Editing a minibinder against a bacterial prolyl 4-hydroxylase domain protein

The binder covered a strand near the target's N-terminus and a neighbouring patch rich in aromatic and aliphatic side chains. The target was a prolyl 4-hydroxylase alpha subunit Fe(2+) 2OG dioxygenase domain-containing protein from Pseudomonadota. The 65-residue minibinder paired its third strand with the target's strand, backbone to backbone, and laid its helix across the patch.

Target sequence: MKKYQIVRNDFSIERKEPIFEFQLDEPEMDKLIIEEIDKVGDQQGHRTNAQCLMTYWQMWEYPGFKRFAKMFLDACDAVSRMQFDIRHQYQFVLKNLWGLKYTSGQITKPHDHWPAVYSCSYYITAPEGAPGLYFPEIKTKEGFGVEKKIKPGMLLIFPSMLRHEVREQPFEGYRYTVSSNAYVDYKS

Starting binder sequence: MRRIPMRLRGHDVDVELIPADPDDDDDDDLDGRYTVVFIVEADTADEAEEIADMAIDVLRLMLGS

Predicted structure:
């Protein structure tokens, strides 16, 4: 193979901060996922940005997570086709899919998931006072930063380049979530 | 400005965004007009052009544009 330089002029960027919110009603899946997170336990030892209980990076062989993976992939496909006029055939693939369990005051440090395309957070439980998902880069009339309040069954899908974090907040109980990153795979 | 690495149909692509106005090179605000430069590993020029077209689509998804 040889390196080619291709140039495109007059490319316009107008970011629209596309955080997509879905409400799922999957009590059987949610119960399985909680059991699977609790059974697997902490596999990362707080060595990642997630300073809480975090499973293996690849949970898609567990039945509850497998069911969620299909729903997330279908949502990515729907969102991308509704938002953009993409001329080429593509599909989304997951390279990671993991569970998280927060107790009071536990955080996830600010980060992004470059070079994935879409990232998600799915909230199975949302105890009163538990932190939402904070996006420090979103511009508002008052400055920067938006926190998306969470509720059980809520699925957020957002661009993987968009930095996010879980801020420190006291609360009672457990905050169970699923996270994943979707990459584009073009068919030959 | 971030370089945007991609791998499309087994081809490596590096994407660089060059602001149309050099004074607008602000990493925190990507809005504006750009020249996009793709460095594409391919076997032919025609293949490289096709891969660059795919990379444009991926770039729009990644930037939410």
């Amino acid at each position: 193979m040889k390196k080619y330089q291709i140039v495109r002029n007059d490319f316009s960027i107008e970011r629209k901060e596309p955080i997509f919110e879905f409400q799922l009603d999957e009590p059987e899946m949610d119960k399985l996922i909680i059991e699977e997170i609790d059974k697997v336990g902490d596999q990362q030892g707080h060595r990642t940005n997630a300073q809480c209980l975090m499973t293996y990076w690849q949970m898609w062989e567990y039945p509850g997570f497998k069911r969620f993976a299909k729903m997330f992939l279908d949502a990515c496909d729907a969102v991308s086709r509704m938002q953009f006029d993409i001329r080429h055939q593509y599909q989304f693939v997951l390279k990671n899919l993991w569970g998280l369990k927060y107790t009071s005051g536990q955080i996830t440090k600010p980060h992004d998931h470059w070079p994935a395309v879409y990232s998600c957070s799915y909230y199975i439980t949302a105890p009163e006072g538990a932190p939402g998902l904070y996006f420090p880069e979103i511009k508002t009339k008052e400055g920067f930063g938006v926190e998306k309040k969470i509720k059980p069954g809520m699925l957020l899908i957002f661009p993987s380049m968009l930095r996010h974090e879980v801020r420190e907040q006291p609360f009672e109980g457990y905050r169970y979530t699923v996270s994943s990153n979707a990459y584009v795979d073009y068919k030959s | 400005m971030r370089r945007i690495p991609m791998r499309l149909r087994g081809h490596d692509v590096d994407v660089e965004l060059i602001p149309a106005d050099p004074d607008d090179d602000d990493d925190d605000d990507l809005d504006g007009r750009y020249t996009v430069v793709f460095i594409v590993e391919a076997d032919t020029a025609d293949e490289a052009e096709e891969i660059a077209d795919m990379a444009i689509d991926v770039l729009r998804l990644m930037l939410g544009s």

All structures here were predicted by computer, and all outcomes were calculated from their interfaces rather than measured. Each variant was made from, and compared with, the baseline, meaning the best design up to that point. Edited residues always belong to the binder.

1. The first variant combined A48L, R60L and L61S in the helix. A48 had rested on target Y4 and I6, R60 on target F11, and L61 among target S80, F84, I86 and V117. Edited this way, the binder was predicted to bind much less strongly, and the baseline stayed. No reliable placement emerged, so the new contacts were unknown. A small polar serine plausibly left a hydrophobic pocket unfilled, though the other edits may have contributed.

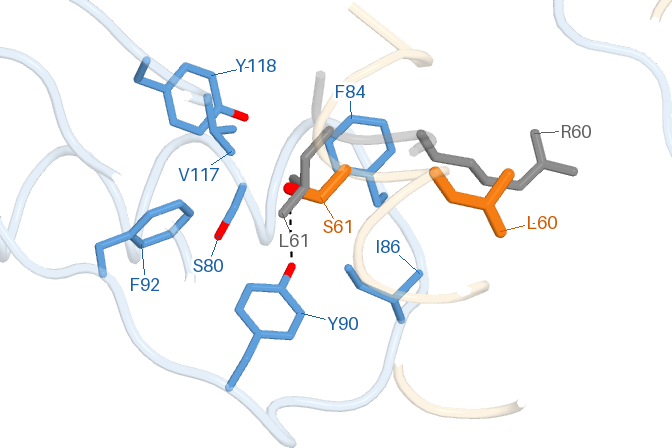
L61S and R60L with target F84, I86 and V117, showing old side chains in gray, new ones in orange and target residues in blue. Each close-up shows one of several predicted models, with close polar atoms joined by dashes; only those that persist from model to model count as bonds in the text.

2. L8N changed a first-strand leucine that touched target Y186, and L63P changed a helix leucine lying against target I13 and M161. Introducing the pair lowered the predicted affinity, and it was dropped. The complex could not be modelled with confidence. Both edits removed a leucine from the interface, and proline, which lacks a backbone NH, may also have distorted the end of the helix.

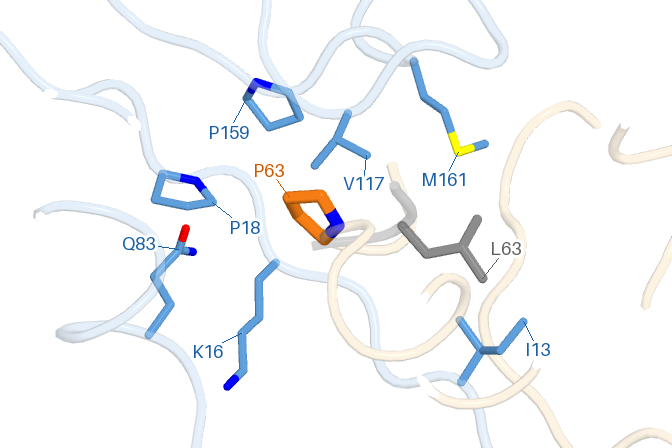
L63P with target I13, K16 and M161.

3. D43M and E50L replaced two acidic residues with hydrophobic ones. The loop backbone at D43 had hydrogen-bonded to target Y4, while E50, in the helix, only grazed target H88. Scoring suggested far poorer binding, so neither edit was kept. The binder's position was uncertain, and the modest original contacts did not explain so large a loss.

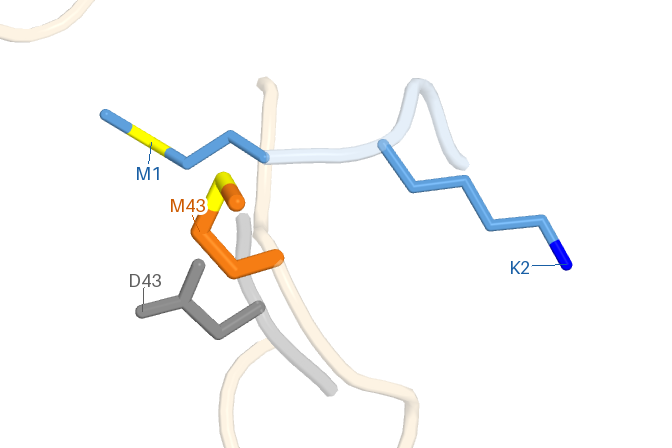
D43M, laid onto the baseline's pose, with target M1 and K2.

4. A52V and L61M both fell in the helix, where A52 touched target I6 and L61 occupied the pocket lined by target S80, F84, I86 and V117. With these edits, the binder ended up binding far better in the prediction and became the baseline. V52 still touched target I6, while M61 kept target F84, I86 and V117 and exchanged S80 for V184. Flexible, unbranched methionine may have fitted the pocket more closely, although neither edit was tested alone.

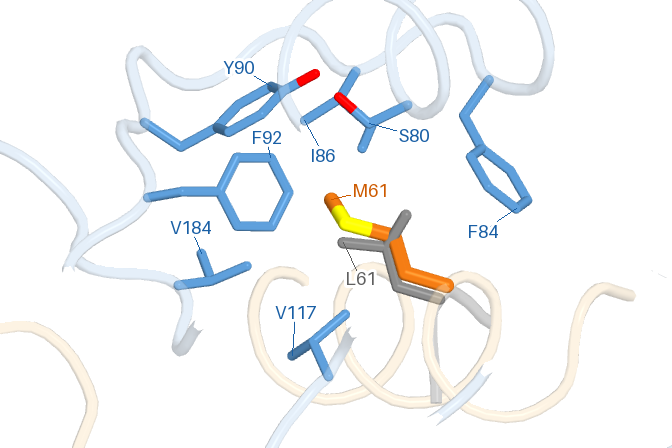
L61M among target S80, F84, I86, V117 and V184.

5. G32P and R33E in the third strand came with E50R in the helix. G32 had shared a backbone hydrogen bond with target I13, R33 had formed a salt bridge with target D10, and E50 had brushed target H88. So edited, the binder was expected to bind much less strongly, and the baseline held. P32 and E33 made only glancing contacts, R50 made no steady one, and binder Y34 lost its backbone bonds to target D10 and F11. Proline fits strand pairing poorly and probably loosened this end of the sheet.

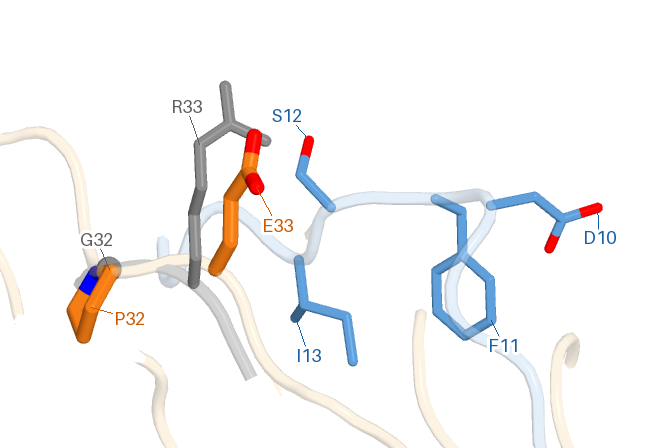
G32P and R33E beside target D10, F11, S12 and I13.

6. R2N altered a loop residue touching target M161, and E49R altered a helix residue that touched target I6 and formed a salt bridge with target R8. Introducing them reduced the computed affinity, and both were discarded. N2 had no lasting contact, and R49 scarcely reached target I6. Placing a positive charge where an acid had paired with target R8 was a likely cause.

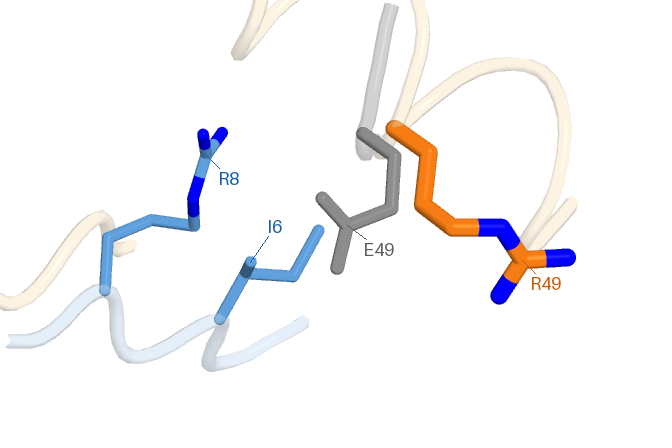
E49R with target I6 and R8.

7. V52A restored the original alanine beside target I6, and M62R replaced a helix methionine lying on target W114, P115 and V117. Scoring suggested better binding, and this variant became the baseline. A52 still met target I6. R62 gave up target V117 but stayed against W114 and P115, and hydrogen-bonded to the P115 backbone. Arginine may have suited the site because its long stem can lie against rings while its tip reaches a carbonyl. Valine at binder position 52 appeared dispensable.

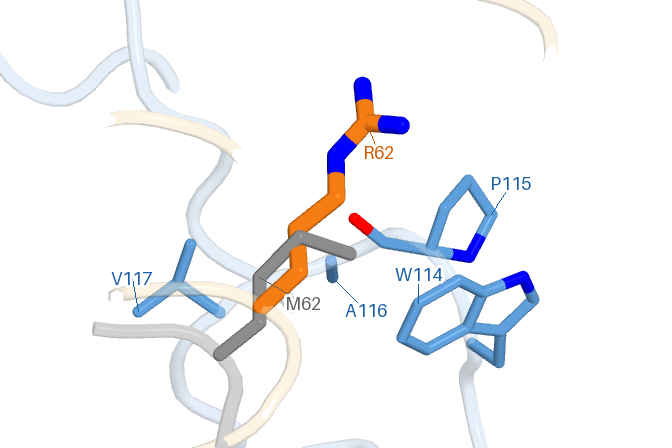
M62R with target W114, P115 and V117.

8. E49L and L63M changed the helix glutamate that contacted target I6 and R8 and the leucine that now touched target I13 and W114. The binder ended up with worse predicted binding, and the edits were dropped. M63 kept the same partners and L49 still touched target I6, but the salt bridges from binder positions 49 and 53 to target R8 both vanished. As in variant 6, lost charge pairing seemed the likeliest reason.

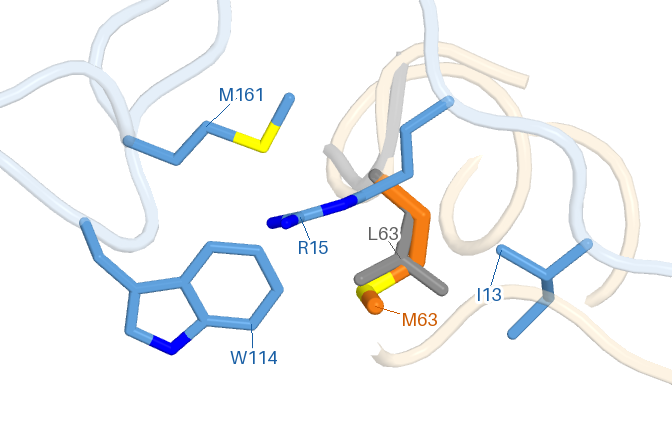
L63M with target I13, W114 and M161.

9. L30I and D31V lay in the loop before the third strand. L30 had leaned on target R15, while D31 had touched target I13 and E14 and hydrogen-bonded to the R15 backbone. With both edits, the binder was predicted to bind less strongly, leaving the baseline in place. I30 only skimmed target I13, and V31 kept the packing without the hydrogen bond. The loop's weaker hold on target R15 probably accounted for the loss.

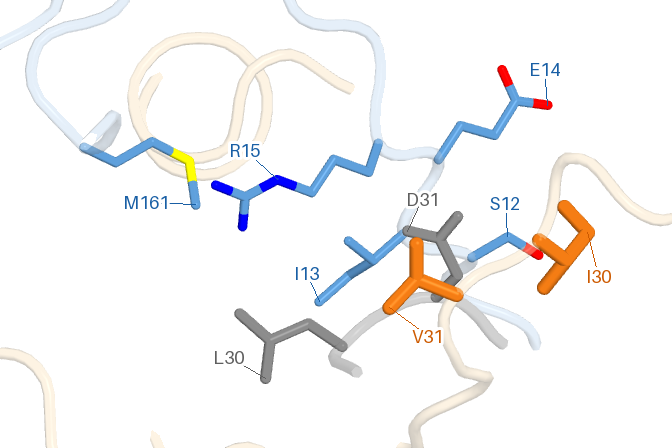
L30I and D31V with target I13, E14 and R15.

10. A42L, A45T and S65K came together. A42 in the third strand and A45 in the helix had both sat against target Y4, with A42 also pairing with the target K2 backbone. The terminal S65 had touched target I13 and bonded to the E14 backbone. Introducing these edits sharply lowered the predicted affinity, and none was kept. No dependable model of the complex resulted, so crowding around target Y4 by the larger side chains remained only a possibility.

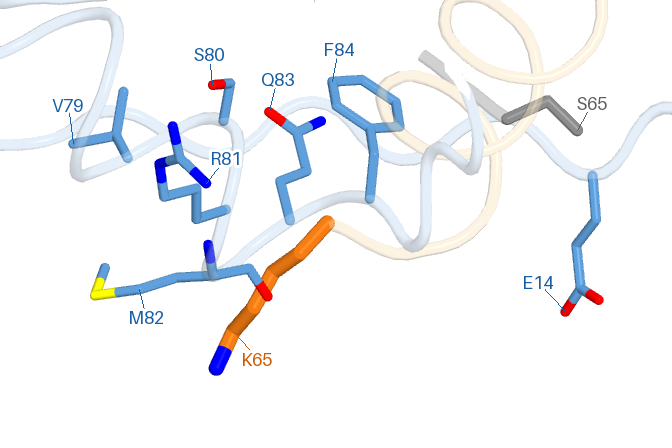
S65K, laid onto the baseline's pose, with target E14, Q83 and F84.

11. R33E, V36L and F38I all lay along the third strand. R33 by now only grazed target D10, F11 and S12. V36 touched target F11, F38 touched target I6 and R8, and both took part in the backbone pairing. Scoring pointed to better binding, and all three entered the baseline. E33 hydrogen-bonded to target S12, L36 stayed on target F11, and I38 lost the ring's packing, while the pairing survived. The new bond or a closer fit may have helped, but no edit was isolated. Since R33E was tolerated here, it was probably not the main problem in variant 5.

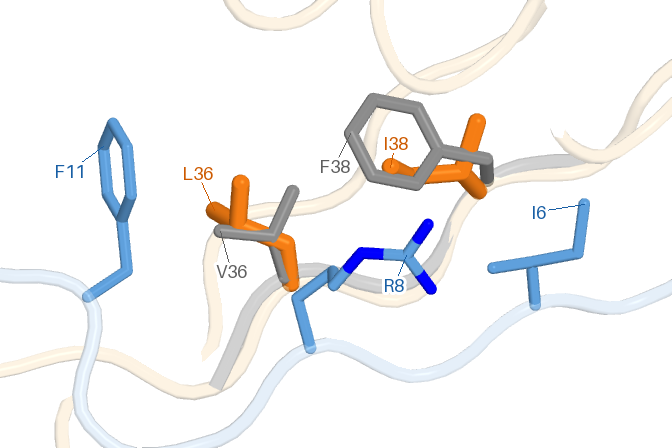
V36L and F38I with target I6, R8 and F11.

12. V37T changed a strand valine touching target Q5, and R62M reverted the arginine that lay on target W114 and bonded to the P115 backbone. The modelled binder ended up binding worse, so the baseline stood. T37 still touched target Q5, and M62 regained target V117 but could not make the hydrogen bond. This agreed with variant 7 in suggesting that the bond mattered, though V37T may have shared the cost.

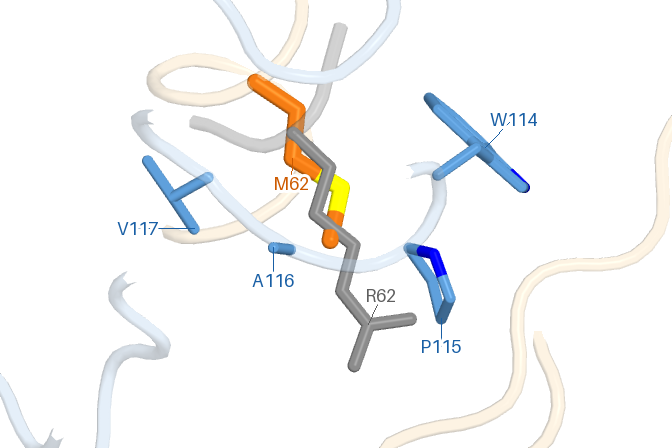
R62M with target W114, P115 and V117.

13. I39A in the third strand was combined with I56S and L59F in the helix. I39 had covered target K3 and Q5, I56 had met target R8, and L59 had met target F11. Edited thus, the binder was expected to bind far less strongly, and the variant was set aside. A39 and S56 hardly reached the target, while F59 touched target F11 and W114. Shrinking two isoleucines probably removed more useful packing than the new ring supplied.

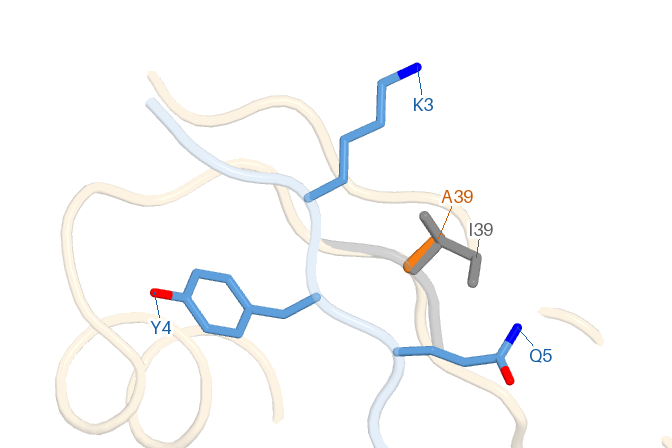
I39A with target K3, Y4 and Q5.

14. I38Q changed a strand residue paired with the target I6 backbone, and S65L changed the serine that touched target I13 and bonded to the E14 backbone. Introducing them lowered the computed affinity, and neither was retained. Q38 preserved the pairing, and L65 spread over target F11, I13, E14 and R15 but lost the hydrogen bond. Binder E49 also lost its salt bridge to target R8. The extra packing apparently did not repay the missing polar contacts.

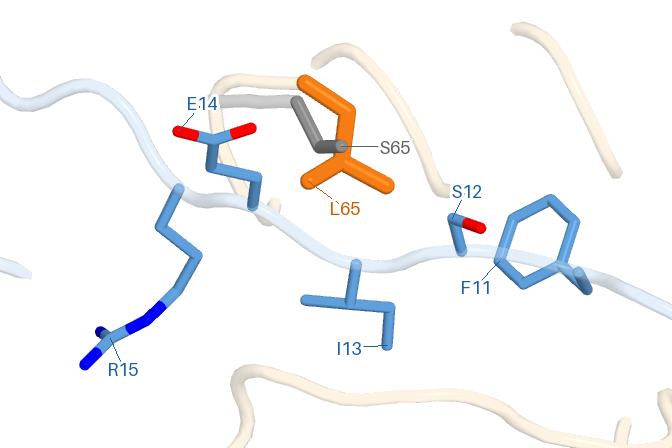
S65L with target F11, I13, E14 and R15.

15. M61L and R62K edited neighbours in the helix. M61 had nestled among target F84, I86, Y90, V117 and V184, and R62 had lain on target W114 and P115. Scoring suggested much poorer binding, and the baseline was unchanged. L61 no longer reached target Y90, and K62 kept the bond to the target P115 backbone but lost the packing against that residue. Both edits preserved chemical class, so exact length and shape probably mattered here.

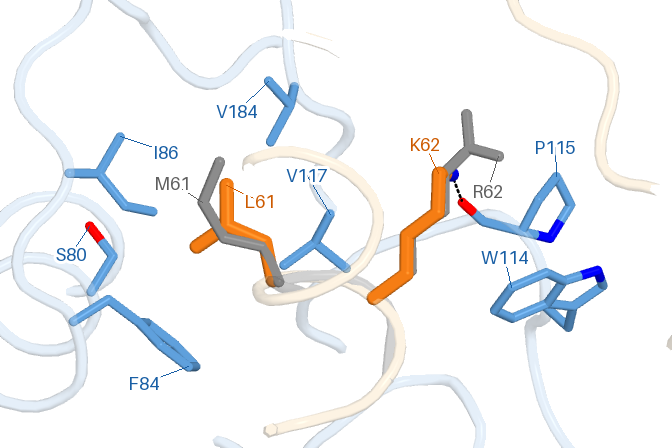
M61L and R62K with target F84, I86, W114, P115 and V184.

16. E41F replaced a strand glutamate touching target M1 and K3, and T44S replaced a loop threonine that just brushed target Y4. The binder ended up with about the same predicted binding, and the edits were not carried forward. Both new residues kept their predecessors' contacts, suggesting that these positions were fairly tolerant.

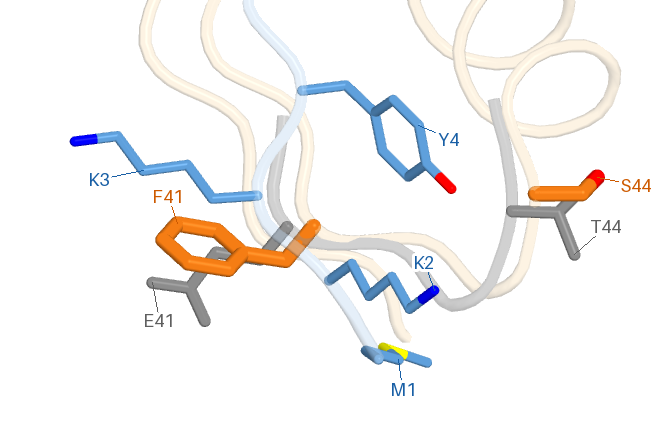
E41F and T44S with target M1, K3 and Y4.

17. D31S shortened the loop aspartate that touched target I13 and E14 and bonded to the R15 backbone, while I56Y enlarged the helix residue beside target R8. With these edits, the binder was predicted to bind much less strongly, and both were dropped. S31 kept the hydrogen bond but lost the packing, and Y56 touched target R8 and F11. Binder L30, D57 and G64 lost contacts with target R15, H88 and K16, respectively. The bulky tyrosine may have shifted the helix while the smaller serine loosened the loop.

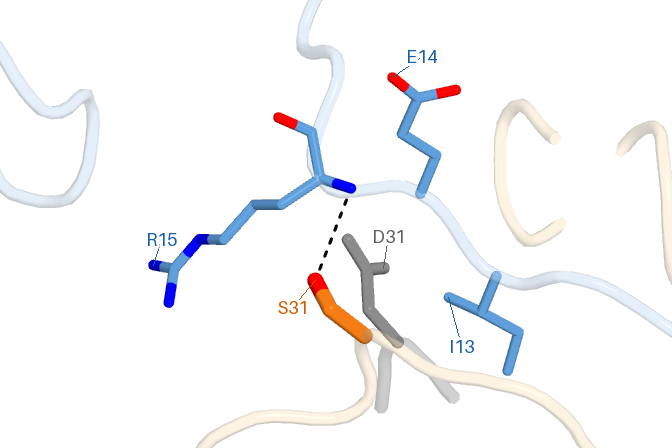
D31S with target I13, E14 and R15.

The best design overall was variant 11, which carried R33E, V36L, F38I, L61M and M62R. Its interface was modelled with confidence, and it was predicted to bind far better than the starting design.

Final binder sequence: MRRIPMRLRGHDVDVELIPADPDDDDDDDLDGEYTLVIIVEADTADEAEEIADMAIDVLRMRLGS

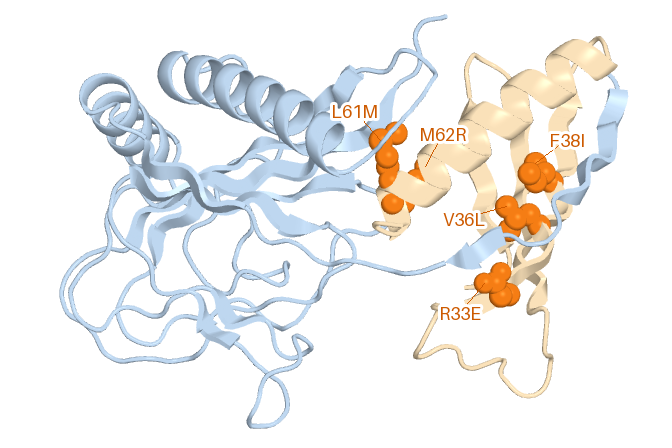
The whole final complex, with the target in pale blue, the binder in pale orange and side chains that differ from the start as orange spheres.

For this target, the predictions favored unbroken backbone pairing between binder positions 32 to 42 and target K2 to I13. Along that strand, the best design had glycine at 32, a glutamate at 33 bonding to target S12, and aliphatic side chains at 36, 38 and 39. In the binder's helix, they favored methionine at 61 for the hydrophobic pocket around target F84 and V184, arginine at 62 for target W114 and P115, and acids at 49 and 53 for target R8. They also favored keeping binder A42, A45 and A48 small beside target Y4, retaining isoleucine at 56, and letting binder D31 and S65 hydrogen-bond to the target's loop backbone.

Because the edits came in groups, these preferences were inferences. The changes to avoid, as far as the predictions went, were proline in the pairing strand or helix, a small polar residue in the pocket, loss of the acid at binder position 49, and hydrophobic contact gained at the price of an existing hydrogen bond.